# Reworking a nanobody against a cyanobacterial GST C-terminal domain-containing protein

The surface this nanobody covered in the models ran along one face of a helix, where charged and polar side chains sat among hydrophobic ones, and across a neighboring loop rich in glycine and serine. It belonged to a GST C-terminal domain-containing protein from Cyanophyceae.

Target sequence: MLPSDAKDLAIVGMVELATNELLPATVPLSPVMLGLSAGDPEKIEQALQKISIVLKFFESLLDERPFFGSENITLAEPLAGTVLPWLPRGGVSLSGYPKLNAWCDRIQARPSWQATEATPEIMEAFKSSPMIARMAAAQNS

Starting nanobody: EVQLVESGGGVVQPGGSLRLSCVASRIPVRDFPMAWYRQTPGNQRDWLATILVNGVPLYADSVKGRFTVSRDNAKNTVYLQMNSLRPEDTALYYCRDINLDYWGQGTLVTVSS

Predicted structure:
């Protein structure tokens, strides 16, 4: 779902770009987010700095509307929802980004999000997955 | 406005110990990754240690085993315990909120015989 207004469509596009910057930056945090290990301290510190820059940008893309560029869910929400609500598990707070924090609360309160929320059973299956192996390999390369 | 105030710096002999404090205002330290850096004249600030929101500490290799970062949420304070101090630890030490990029004014540590 995309907004018809060119300015609002551009906001959705910038959320995609910001998500593409944020996802790789979180890789060093993946072991911490998943409860697997402490991770690499130097890589995590560098990642925290990059993440903060991208979070400031996400915050700047939100206005008084509840979603990015819209009163309603757009494609920006499932894209940014792949990473933003997970950051606190990795030790990154959203408290300093009030619009973004409120946005995350709204996303997590939706039944569609709650239906996909990681349960203890889902987390155990995820820890065993090839996805985790690929993420660990990417962190080392 | 967020304010971070470092204290506990001073002059100490090699092998000595100091505990630095960083008192935060307008933010709860429990909700933000908080870090310590140091700077010598003419150089960029060097990262030393970070305490993550979940309480996990991270250390640079140069200080691992000698420095300990911790926090006291009730006092809204982050600490850096520095043991086995060396002359090369002489620097201005800064506290930082990594998310919001606020810095304190620094506290001077001098390790000298």

All structures and effects on binding here were computed, not measured. Residues are numbered sequentially along each chain, without an antibody numbering scheme. Each candidate was built on the running best, initially the starting nanobody, and compared with it.

## L58Y

Leu58, in the second of the nanobody's three binding loops (CDR2), rested against target Pro41 and Ile44. With tyrosine there, predicted affinity fell.

The candidate could not be placed reliably on the target, leaving its contacts unknown. The larger ring may have fitted poorly where leucine sat. Leu58 stayed.

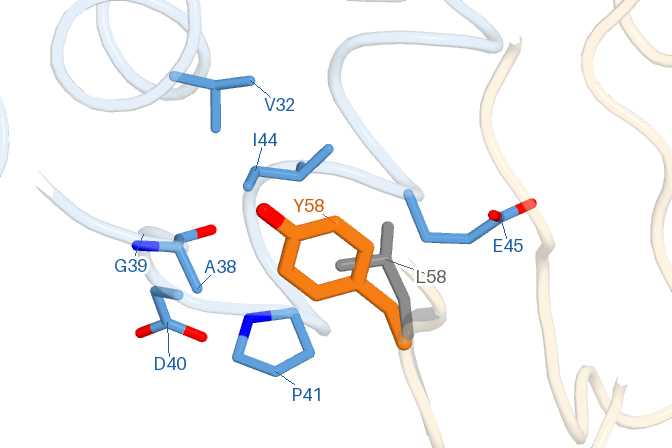
L58Y laid onto the earlier design's pose near target Pro41 and Ile44, with the old side chain gray, the new one orange and target residues blue. In every panel, a dashed line is a polar contact in that particular model; the description keeps to bonds found in a majority of the models.

## L58N/L100I/D101I

This candidate replaced Leu58 with asparagine and put isoleucine at two CDR3 positions: Leu100, which touched target Gly96, and Asp101, which had no consistent partner. With these changes applied, binding was predicted to go down.

Again, no trustworthy pose emerged. Losing leucine's packing on target Pro41 and Ile44 could explain both results at position 58, but the three changes could not be separated. None was kept.

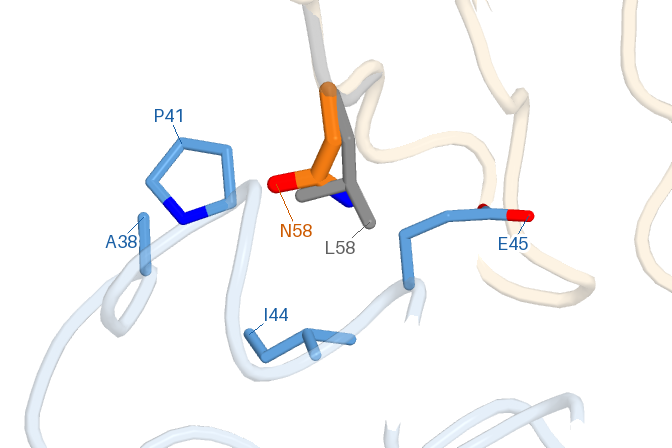
L58N laid onto the earlier design's pose beside target Pro41, Ile44 and Glu45.

## L52M/I98S/N99G

In CDR2, Leu52 lay against target Leu48 and Gly91. In CDR3, Ile98 touched target Leu48 and Gln49, while Asn99 hydrogen-bonded to target Ser93 and Tyr97. Following L52M/I98S/N99G, the modelled complex was more stable, and all three changes were carried forward.

Met52 now packed against target Ile44 and Leu48, Ser98 hydrogen-bonded to target Glu45, and Gly99 kept only the backbone bond to target Tyr97. The binder's Arg96 gained a salt bridge to Glu45, though its Val53 lost a backbone bond to target Gly91. More polar partners around the glutamate may have helped, but no single change could take the credit.

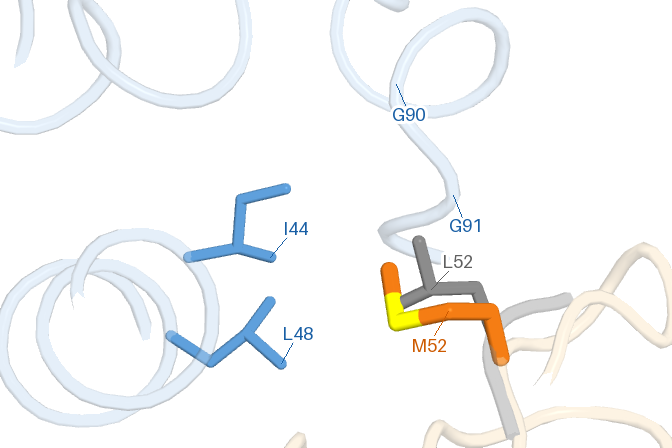
L52M with target Ile44, Leu48, Gly90 and Gly91.

## F32T/A35N/M52I

In CDR1, Phe32 leaned on target Gly96 and Ala35 grazed target Glu45, while CDR2's Met52 covered target Ile44 and Leu48. Against the running best, F32T/A35N/M52I lost heavily on predicted affinity.

With no dependable pose, contacts could not explain the loss or assign it to one change. All three were dropped.

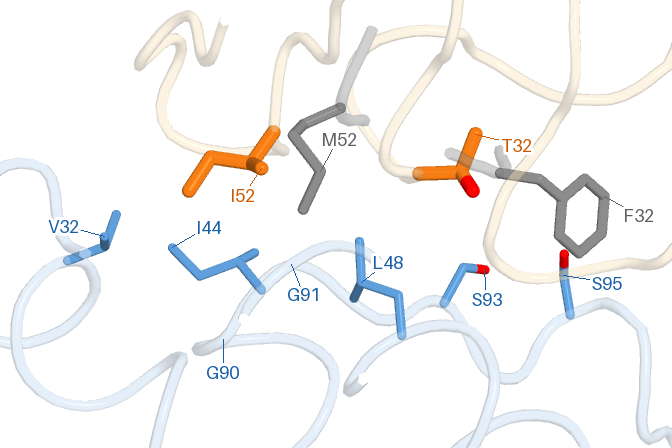
M52I and F32T with target Ile44, Leu48, Gly91, Ser93 and Ser95.

## Y59F

Tyr59 in CDR2 only brushed target Pro41, and phenylalanine removed its hydroxyl. For this candidate, predicted affinity stayed about level.

Phe59 made the same marginal contact, suggesting that the hydroxyl mattered little to the interface. The running best kept Tyr59.

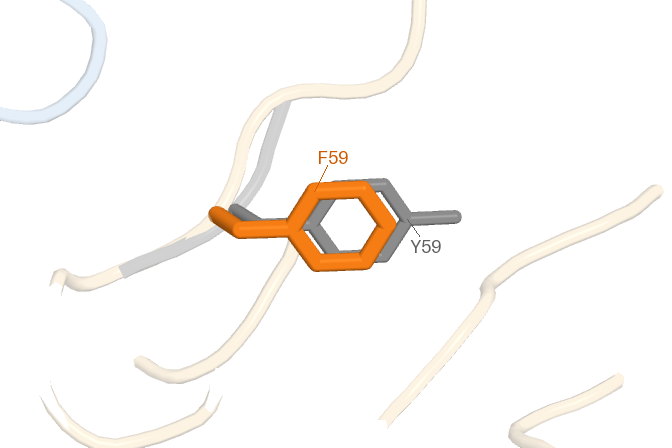
Y59F, with no target residue near enough to be drawn.

## G99E

Gly99 in CDR3 held target Tyr97 through a backbone hydrogen bond. With glutamate in its place, binding was predicted to go up sharply.

Glu99 hydrogen-bonded to target Tyr97, packed against target Ser52 and bonded to that serine through its own backbone. The binder's Asp101 also engaged target Gln49, although its Tyr37 lost a bond there and its Phe32 left target Gly96. The long side chain probably let one residue link the target's helix and loop. G99E joined the running best.

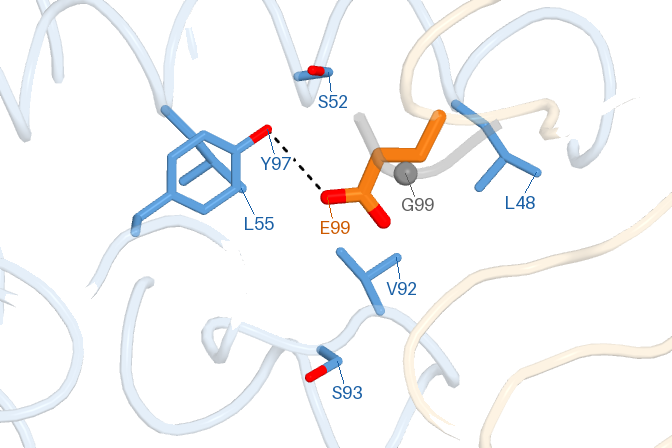
G99E among target Leu48, Ser52, Ser93 and Tyr97.

## R96T

Arg96 in CDR3 formed a salt bridge with target Glu45 and a hydrogen bond with target Gln49. Following its change to threonine, the complex was predicted to be less stable.

Thr96 found no lasting contact, presumably being too short to reach either partner. New contacts between CDR1 and the target loop apparently did not make up for that, and arginine remained.

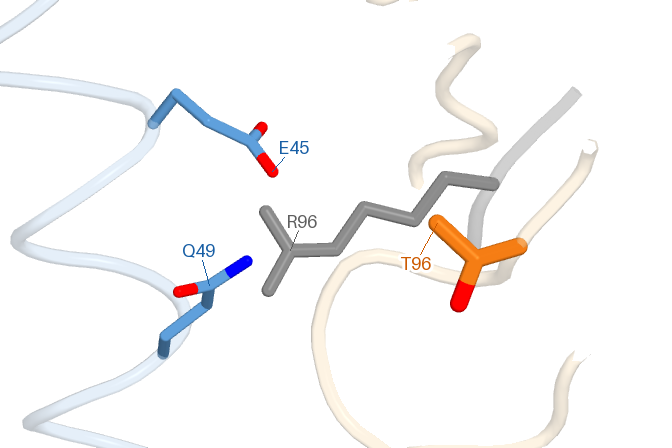
R96T with target Glu45 and Gln49.

## T50I

Thr50 in CDR2 supplied another hydrogen bond to target Glu45. Isoleucine branches in the same way but has no hydroxyl. Against the running best, T50I lost on computed affinity.

Ile50 merely skimmed target Glu45 and Leu48. In the nanobody framework, Tyr37 also lost its hold on Glu45, while Trp47 gained a bond to it. Replacing a polar partner with hydrocarbon beside a charge was the likely cost, and Thr50 stayed.

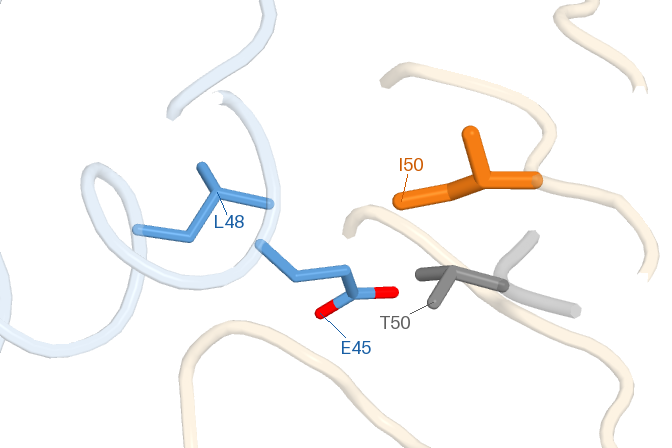
T50I beside target Glu45 and Leu48.

## A35Q

Ala35 in CDR1, in faint contact with target Glu45, was now changed alone. With glutamine there, predicted affinity fell steeply.

The pose was too uncertain to read contacts from. Both candidates that enlarged this residue fared badly, so space may have been tight, although the earlier one carried other changes. Alanine was retained.

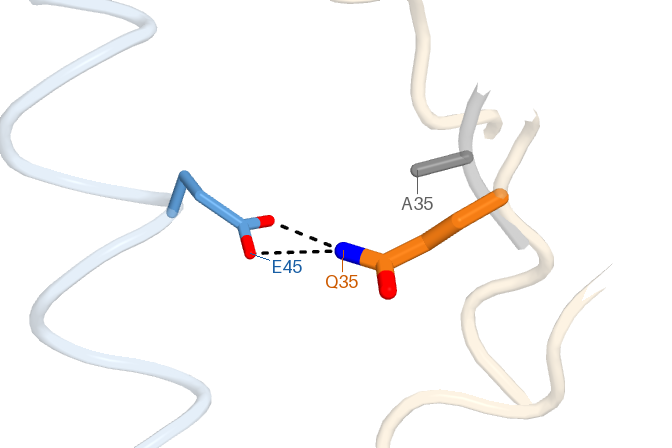
A35Q near target Glu45.

## F32Y

By this stage, Phe32 in CDR1 had no steady contact with the target. When F32Y added a hydroxyl to its ring, binding was predicted to go up.

Tyr32 only just reached target Gly96, too little to explain the gain. It may have helped settle CDR1, but that was a guess. The change was carried forward.

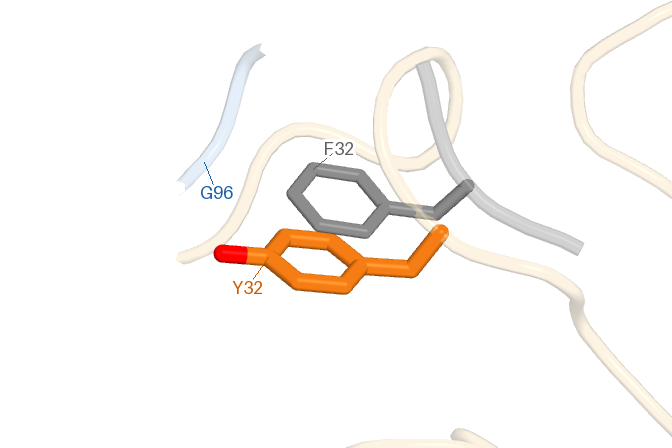
F32Y near target Gly96.

## S98I

Ser98 in CDR3 hydrogen-bonded to target Glu45, touched target Leu48 and shared a backbone-to-backbone bond with target Gln49. Following a return to the original isoleucine, the modelled complex was much less stable.

Ile98 pressed against Glu45 and Leu48 but made neither hydrogen bond, and the binder's Arg96 lost its bond to Gln49. This isolated one part of the earlier triple change and suggested that, in the current design, the spot needed a small polar residue. Ser98 stayed.

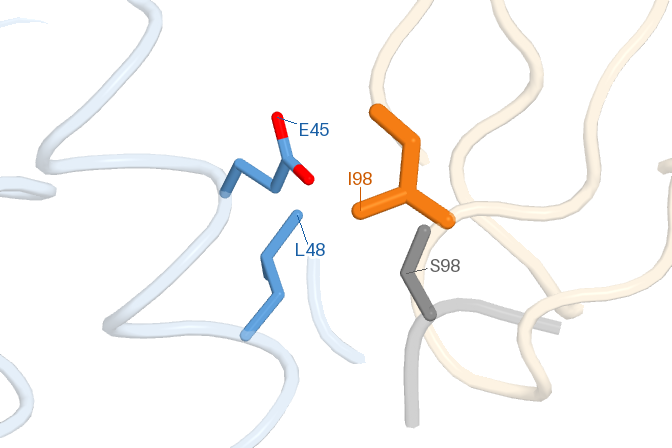
S98I with target Glu45 and Leu48.

## V53T

Val53 in CDR2 sat against target Ser93. Threonine has nearly the same shape, with a hydroxyl replacing one methyl. Against the running best, V53T won on predicted affinity.

Thr53 kept the packing, hydrogen-bonded to the backbone of target Gly91 and Ser93, and restored the backbone-to-backbone bond with Gly91. The loop's accessible main chain probably offered partners that valine's side chain could not use. The change was kept.

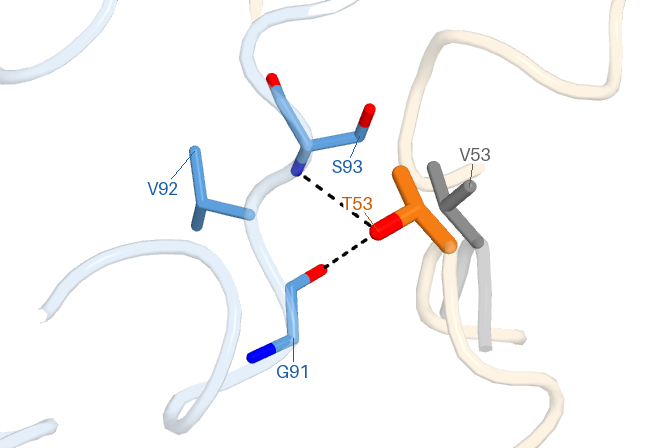
V53T alongside target Gly91, Val92 and Ser93.

## R96F

The binder's Arg96, still paired with target Glu45 and Gln49, was exchanged for a large, uncharged ring. For R96F, computed affinity fell a long way.

Phe96 lay against Gln49 with no salt bridge or hydrogen bond, and neighboring Ser98 and Glu99 lost backbone bonds to the target helix. Taken with R96T, this suggested that bulk could not substitute for arginine's charge and reach. The change was discarded.

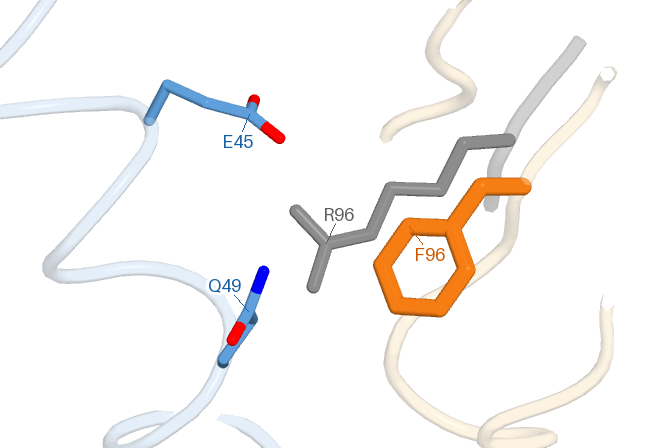
R96F beside target Glu45 and Gln49.

## S98K

Lysine introduced a positive charge where the binder's Ser98 contacted target Glu45, Leu48 and Gln49. With this change, binding was expected to go down substantially.

Lys98 did form a salt bridge with Glu45, but the binder's Arg96 lost its own, and serine's hydrogen bonds disappeared. Like isoleucine, lysine probably crowded an existing polar network. Serine remained.

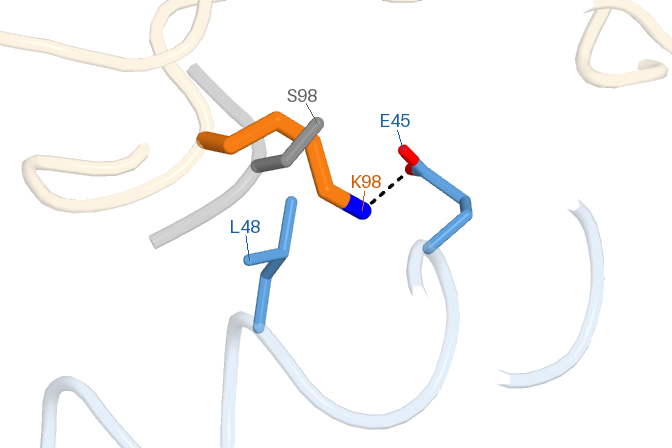
S98K near target Glu45 and Leu48.

## M52I

Met52 in CDR2 stretched across target Ile44, Leu48 and Gly91. Following M52I, this time on its own, the complex was predicted to be far less stable.

Ile52 lost the helix contacts and only grazed target Gly90 and Gly91, while the binder's Thr53 let go of target Ser93. Isoleucine branches close to the backbone, which may have kept it from reaching Leu48 as both leucine and methionine had. Met52 was retained.

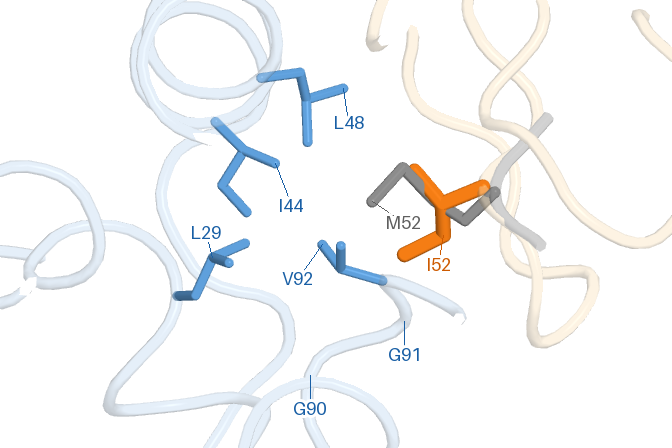
M52I among target Ile44, Leu48, Gly90 and Gly91.

## P33E

Pro33 in CDR1 rested on target Leu48. Against the running best, the glutamate candidate lost by a wide margin on predicted affinity.

Glu33 still touched Leu48, so the contacts did not explain the drop. A charge beside a hydrophobic side chain, or the loss of proline's rigidity, might have been responsible. Proline stayed.

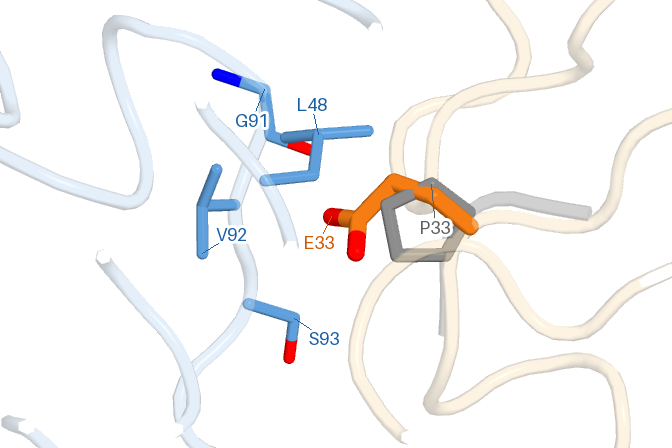
P33E with target Leu48, Gly91, Val92 and Ser93.

## The final design: F32Y/L52M/V53T/I98S/N99E

The best design overall was the one completed by V53T. It had a confidently modelled interface and was predicted to bind far better than the starting nanobody.

Final sequence: EVQLVESGGGVVQPGGSLRLSCVASRIPVRDYPMAWYRQTPGNQRDWLATIMTNGVPLYADSVKGRFTVSRDNAKNTVYLQMNSLRPEDTALYYCRDSELDYWGQGTLVTVSS

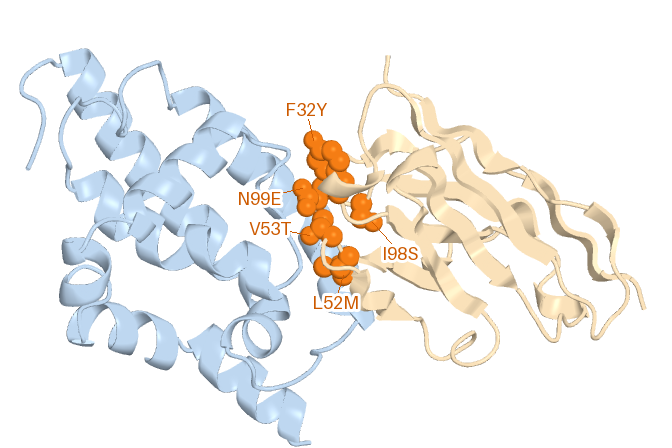
The whole final complex, with the target pale blue, the binder pale orange and side chains that differ from the start as orange spheres.

## What this target wanted from a binder

The predictions favored a polar network around target Glu45 and Gln49. The binder supplied a long, positive side chain at Arg96, small hydroxyl-bearing ones at Thr50 and Ser98, and further hydrogen bonds from Tyr37 and Asp101. Beside that network, target Pro41, Ile44 and Leu48 took hydrophobic cover from the binder's Pro33, Trp47, Met52 and Leu58, with flexible methionine much preferred to isoleucine at 52.

Toward the target loop, the models favored hydrogen bonding: threonine at binder position 53 for the backbone of target Gly91 and Ser93, and glutamate at 99 to span target Ser52 and Tyr97. They also preferred tyrosine to phenylalanine at binder position 32, for unclear reasons.

On the binder, the predictions argued against enlarging Ala35 or Ser98, removing Arg96's charge or Thr50's hydroxyl, putting glutamate at Pro33, and swapping Leu58 for tyrosine. Even a new salt bridge was disfavored when it displaced bonds already in place.